# Designing a minibinder against a DUF1364 protein

The target is a DUF1364 domain-containing protein from Pseudomonadota.

Target sequence: MTDLRKLARGQPCQLRLPGICNHDNETTVLAHVKAGWCGSSKPPDICGIWMCSNCHDVFDGRRYSEYSRTELDAEALRALTQQLVWYVRHGVVRW

Starting binder sequence: MSNKELLEFVSKFFLKLADKALDELEKQSGSDDEDELFKEMVKFMIKLVKDIFKRYIKESKNKGVSEKKVEKFVERTFNDMIEGFIDALKS

Backbone model:
């Protein structure tokens, strides 16, 4: 089983929020997307997104931005789609 | 067709296609972790899509979201999902 948290190290931010993203790959972590349907459980690591520290803080609500929650979740969907493509291309997932 | 009606139509159409893709994935017996991770990720994405559209509809009723913003949201979300799936199928 690939350690997805270690795999995220050094990767480019997939969220890349304009005006927010620091484009600093050294800050990238595997960020979990929490939605109301998740309850208290974390989604699995395979459903996480590579986010730089700035985008992660905004996405989790620790830092203010002009993005609405719906807009942030739509960007997370885009980012997760790009994660899927990367995972398929690198053999992490297979359809 | 209003932008709200378009959003509902696109959401229903996309969710129907996603359900068919999930049915096909369930027919393909997963023999290792990589197959199960793909299914898990796709199921999560479908739930996220449902949550996003439900919230967007609620917000547009409560906050008066502009028609231009609704159109851009639907177009971007739909195109990004289709492009990603096509790229994954080509891999």
């Amino acid at each position: 089983m690939t350690d997805l948290r270690k795999l995220a190290r050094g990767q480019p931010c997939q969220l890349r929020l304009p005006g927010i993203c620091n484009h600093d790959n050294e800050t990238t972590v595997l960020a979990h997307v929490k939605a109301g349907w998740c309850g208290s459980s974390k989604p699995p690591d395979i459903c996480g997104i590579w986010m730089c520290s700035n985008c992660h803080d905004v996405f989790d609500g620790r830092r203010y931005s002009e993005y609405s929650r719906t807009e942030l979740d739509a960007e997370a969907l885009r980012a997760l789609t790009q994660q899927l493509v990367w995972y398929v291309r690198h053999g992490v997932v297979r359809w | 067709m209003s932008n709200k009606e378009l959003l509902e139509f696109v959401s229903k159409f996309f969710l129907k296609l996603a359900d068919k893709a999930l049915d096909e994935l369930e027919k393909q017996s997963g023999s290792d972790d990589e197959d199960e991770l793909f299914k898990e990720m796709v199921k999560f994405m479908i739930k996220l899509v449902k949550d996003i559209f439900k919230r967007y509809i609620k917000e547009s009723k409560n906050k008066g979201v502009s028609e231009k913003k609704v159109e851009k949201f639907v177009e971007r979300t739909f195109n990004d999902m289709i492009e990603g799936f096509i790229d994954a199928l080509k891999s």

Nothing here is measured: all structures and outcomes are computed predictions.

## 1. Mutant D35P, K47L

Are D35P and K47L, in binder helix 2, favourable changes for binding?

Prediction: Neutral. The starting design remains the incumbent, the best so far.

Proline gives up a salt bridge to target R94, while leucine lies against target W37 as lysine did. The bridge seems dispensable, unless the changes offset each other.

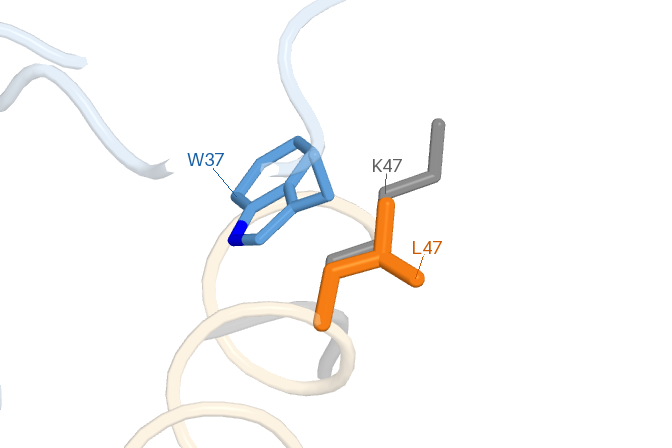
Binder K47L beside target W37, with the old side chain gray, the new one orange and the target blue. The close-ups each come from a single predicted structure, whose polar contacts are dashed; a bond that most other predictions lack is treated as absent in the text.

## 2. Mutant M45W, D80T

What would you anticipate from M45W in helix 2 with D80T in helix 3?

Prediction: Essentially no change in binding, so neither is kept.

Tryptophan retains methionine's contacts with target L77 and L80 and now hydrogen-bonds to target T81. Threonine keeps aspartate's contact with target R78 and also reaches T81.

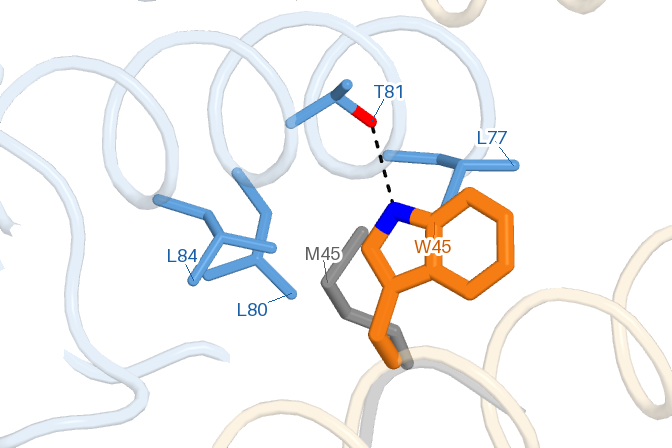
Binder M45W with target L77, L80, T81 and L84.

## 3. Mutant K47T

Does K47T, in helix 2, improve binding?

Prediction: No, it is neither better nor worse. The incumbent stays.

Threonine trades target W37 for A35, which binder F44 and L48 now touch too. Position 47 appears tolerant.

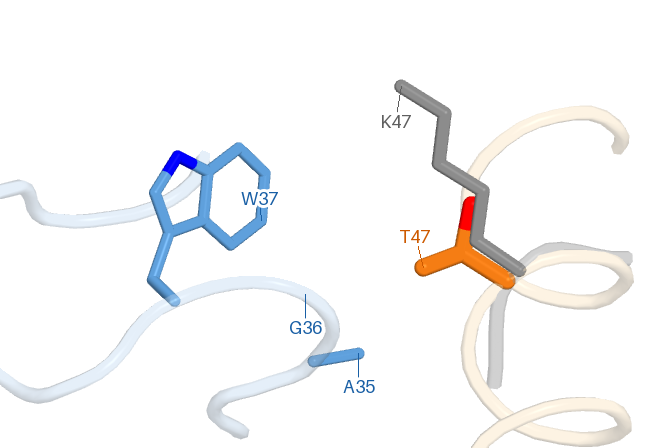
Binder K47T with target A35, G36 and W37.

## 4. Mutant F44L, S91N

Do F44L in helix 2 and S91N at the binder's tail weaken or strengthen binding?

Prediction: They weaken it greatly and are dropped.

In the incumbent, F44 nestles among target V33, W37, P43, C47 and L80, and binder S91 touches target R89. The mutant cannot be placed reliably, so its contacts offer no explanation.

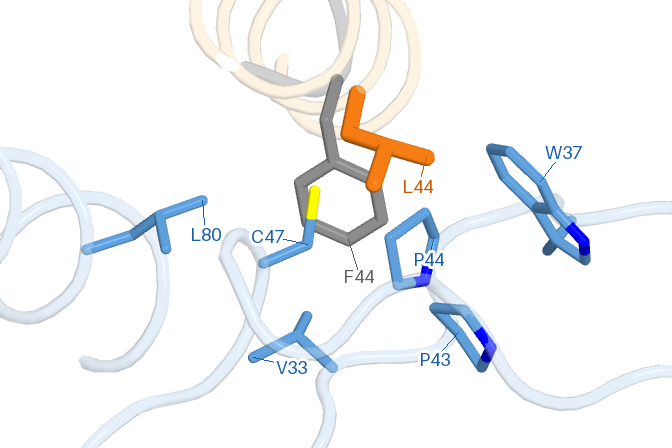
Binder F44L with target V33, W37, P43, C47 and L80.

## 5. Mutant F44W, K47F

Could you say whether F44W with K47F, a helical turn apart, favours binding?

Prediction: No, the pair is unfavourable. The incumbent stays.

Both original side chains touch target W37. Two bulkier replacements might crowd it, but the modelled arrangement is too uncertain to tell.

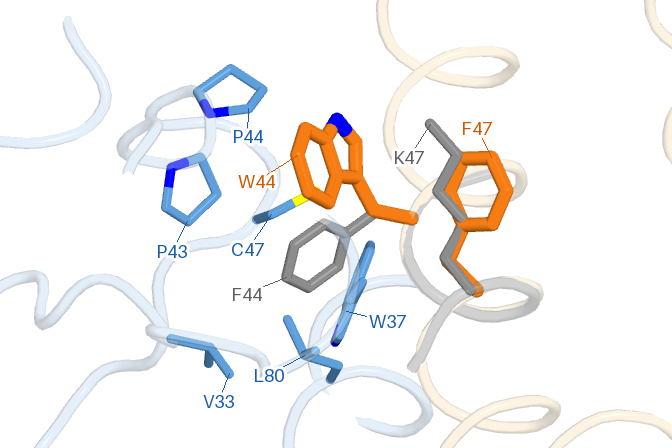
Binder F44W and K47F with target V33, W37, P43, C47 and L80.

## 6. Mutant D35K, Y56E

If you try D35K and Y56E in helix 2, what do you expect?

Prediction: A steep decline in binding. Neither is kept.

Lysine puts a positive charge where aspartate paired with target R94, and glutamate replaces a ring resting on target T70. Repulsion from target R94 or D73 is conceivable, but no dependable complex emerges.

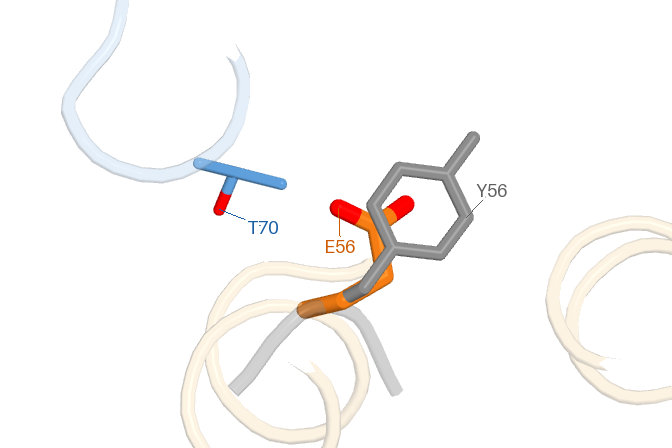
Binder Y56E with target T70.

## 7. Mutant F44Y, R76N

Is F44Y, with R76N in helix 3, an improvement in binding?

Prediction: No, a regression. The incumbent stands.

Tyrosine adds a hydroxyl to a ring in largely nonpolar surroundings, and asparagine removes the charge that paired with target E75. The mutant's placement is uncertain, leaving the cause open.

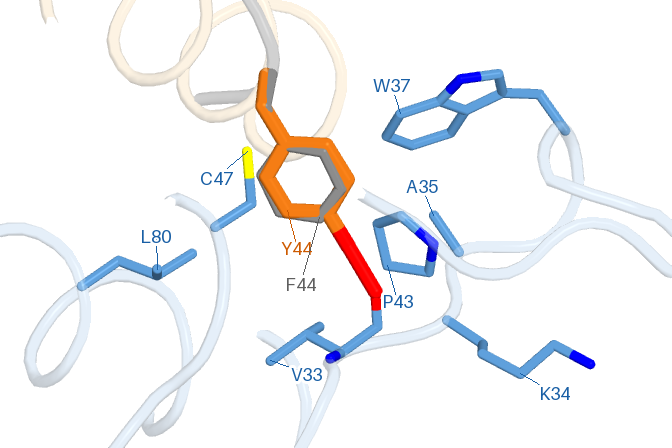
Binder F44Y with target V33, A35, W37, C47 and L80.

## 8. Mutant D35S

Does D35S, early in helix 2, weaken or strengthen binding?

Prediction: It strengthens it, and this mutant becomes the incumbent.

Serine only grazes target R94, where aspartate formed a salt bridge, so the contacts do not explain the gain. A small, uncharged polar residue may simply fit better here.

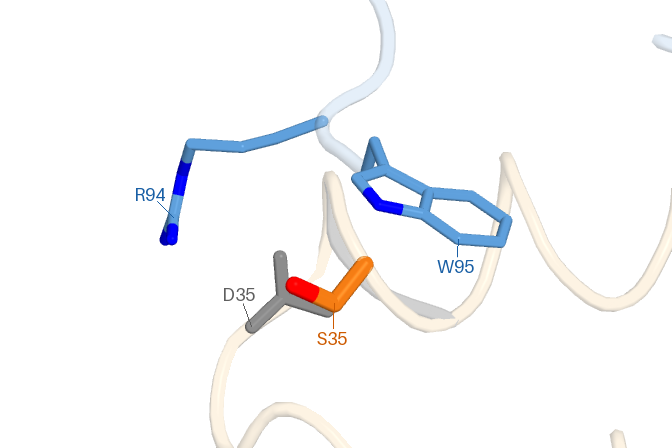
Binder D35S with target R94 and W95.

## 9. Mutant E34K, M45S

Are E34K and M45S, both in helix 2, favourable for binding?

Prediction: Yes, favourable. Both are carried forward.

Lysine preserves the backbone hydrogen bond with target R94, adds one to the backbone of target G91 and lies along target G91 to V93. Serine largely withdraws from target L77, L80 and T81. The broader contact with the target's tail may help, though neither change is tested alone.

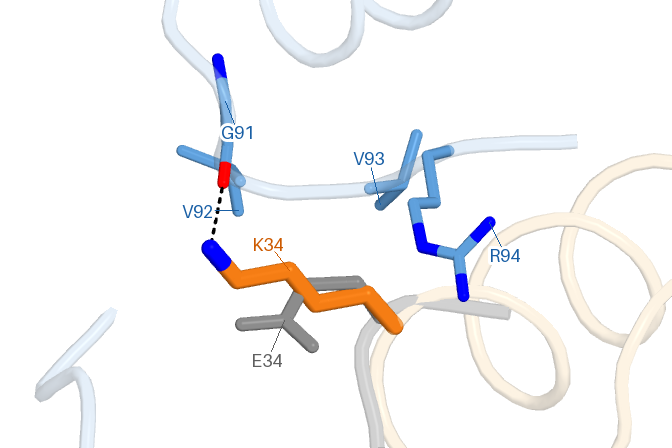
Binder E34K with target G91, V92, V93 and R94.

## 10. Mutant M41S, D80N

What outcome would you anticipate from M41S in helix 2 and D80N in helix 3?

Prediction: An improvement in binding. Both join the incumbent.

Serine surrenders most of methionine's contact with target I46, L80, L84 and Y87. Asparagine settles against target R78, whereas aspartate only brushed target T81. The contacts give no clear reason for the gain.

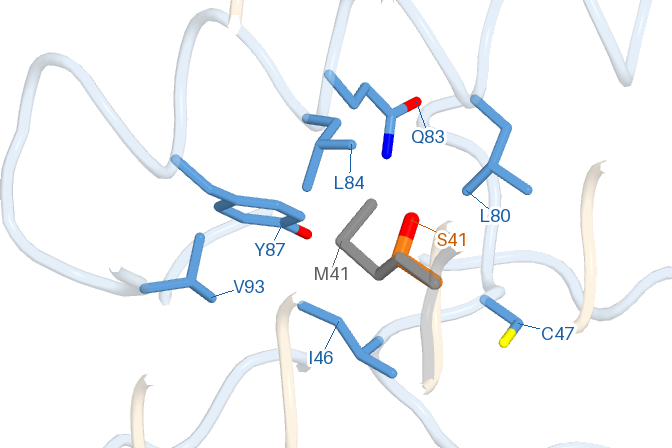
Binder M41S with target I46, C47, L80, L84 and Y87.

## 11. Mutant F73L

Does F73L, in helix 3, represent an improvement in binding?

Prediction: No, a large regression. Phenylalanine stays.

The ring covers target T70 and A74, while leucine meets target T70 and E71. Binder I52 and M81 both lose target L77, and a new salt bridge from binder K69 to target E71 does not compensate. The ring probably supports the surrounding hydrophobic packing.

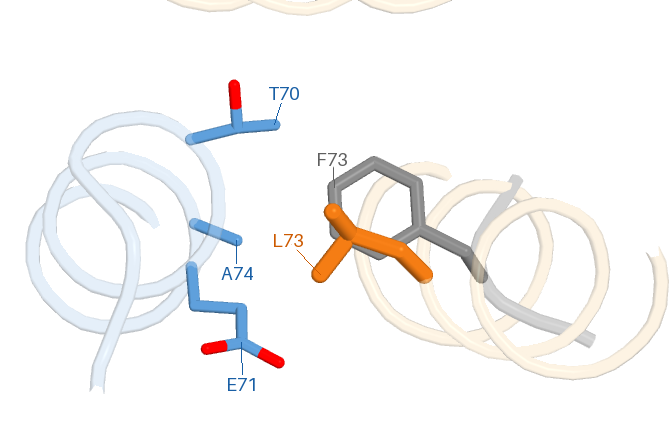
Binder F73L with target T70, E71 and A74.

## 12. Mutant I52L, D87V

Do I52L in helix 2 and D87V in helix 3 weaken or strengthen binding?

Prediction: They weaken it and are discarded.

Position 52 still meets target D73, A74 and L77, and position 87 target V85, but binder M81 loses target T81. Side-chain shape may matter, though such similar contacts explain little.

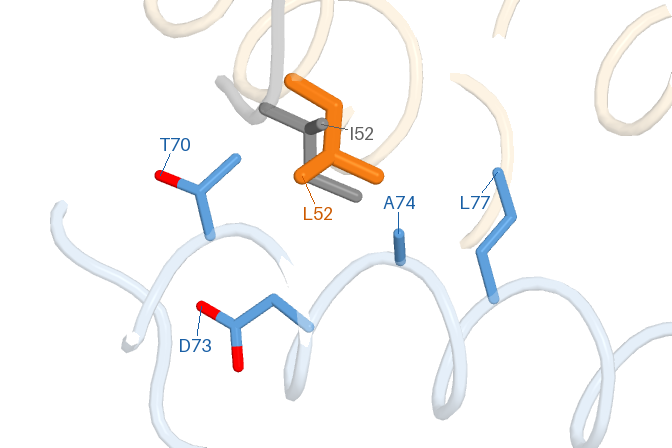
Binder I52L with target T70, D73, A74 and L77.

## 13. Mutant R55G, Y56A

Would you call R55G with Y56A, late in helix 2, favourable for binding?

Prediction: Yes, favourable. This mutant is the new incumbent.

Arginine's hydrogen bond to target T70 and salt bridge to target D73 disappear, and both small replacements merely skim T70. Elsewhere, binder L48 gains target V33 and D73, and binder L25 reaches target W95. Removing bulk may let the binder seat better.

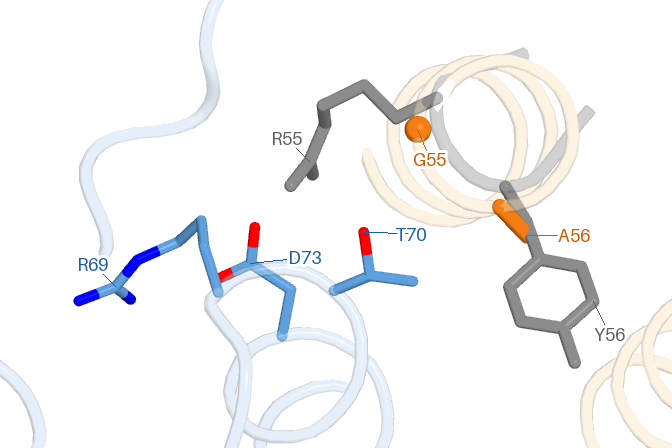
Binder R55G and Y56A with target R69, T70 and D73.

## 14. Mutant S41V, L89Y

If you try S41V in helix 2 with L89Y in helix 3, what happens to binding?

Prediction: A decline. The incumbent holds.

Valine adds target I46 and L80 to serine's contact with target L84, and tyrosine holds target W95 as leucine did. However, binder L25 loses W95, and binder S91 loses its hydrogen bond to target R89. Those losses may outweigh the added packing.

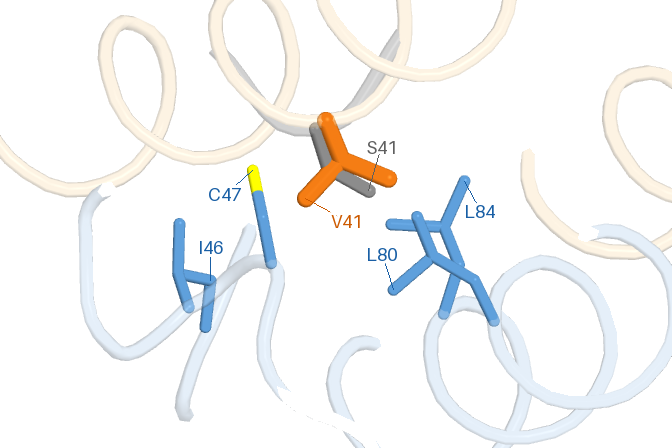
Binder S41V with target I46, C47, L80 and L84.

## 15. Mutant F44H, V49L

Does F44H with V49L, both in helix 2, improve binding?

Prediction: Yes, an improvement. Both are kept.

Histidine retains target V33, C47 and L80, exchanges target W37 and P43 for A35, and hydrogen-bonds to V33's backbone. Leucine, like valine, touches target L77. A compact ring that satisfies a backbone polar group may suit this site, although V49L could share the credit.

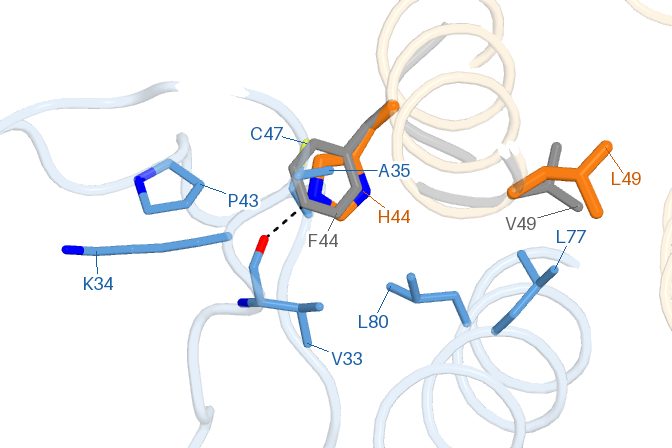
Binder F44H and V49L with target V33, A35, C47, L77 and L80.

## 16. Mutant L25A, L37M

Do L25A in helix 1 and L37M in helix 2 weaken or strengthen binding?

Prediction: They weaken it sharply. The incumbent stays.

Methionine keeps leucine's contacts with target I46 and V93. Alanine hardly reaches target W95, and binder L89 loses its backbone hydrogen bond to that residue. A looser hold on W95 is a plausible cause, but L37M may contribute.

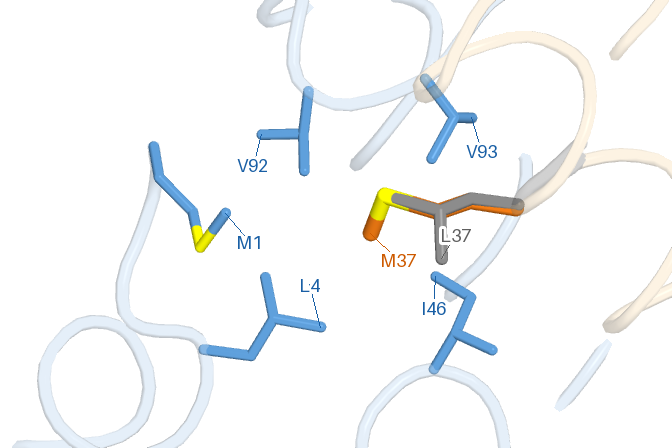
Binder L37M with target I46, V92 and V93.

## What this target wants from a binder

The best design carries E34K, D35S, M41S, F44H, M45S, V49L, R55G, Y56A and D80N. It is predicted to bind far better than the start, with a confidently modelled interface.

Final binder sequence: MSNKELLEFVSKFFLKLADKALDELEKQSGSDDKSELFKESVKHSIKLLKDIFKGAIKESKNKGVSEKKVEKFVERTFNNMIEGFIDALKS

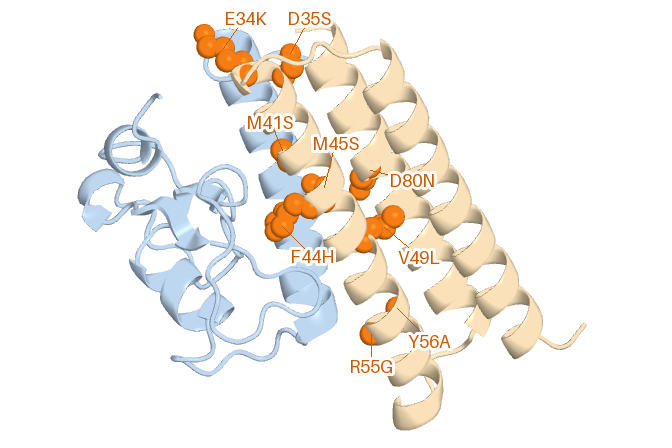
The final complex, with the target pale blue, the binder pale orange and side chains that differ from the start as orange spheres.

At the target's tail, the predictions favour hydrophobic binder residues L25, F38 and L89 around target W95. Binder K34 and S35 add hydrogen bonds to the nearby target backbone in the final model.

Along the target's helix, they favour nonpolar L48, L49, I52 and M81 on the binder against target L77, and the ring of binder F73 over target T70 and A74. Binder H44 links that helix to the loop containing target V33. Small side chains suit binder positions 41, 45, 55 and 56, although these, like H44, arrive in paired changes.

The clearest change to avoid is F73L. Paired changes also caution against shortening binder L25, placing lysine at 35 or glutamate at 56, using leucine, tryptophan or tyrosine at 44, and combining I52L with D87V or S41V with L89Y. Overall, the predictions favour well-fitted packing and hydrogen bonds to the target's backbone over keeping every salt bridge.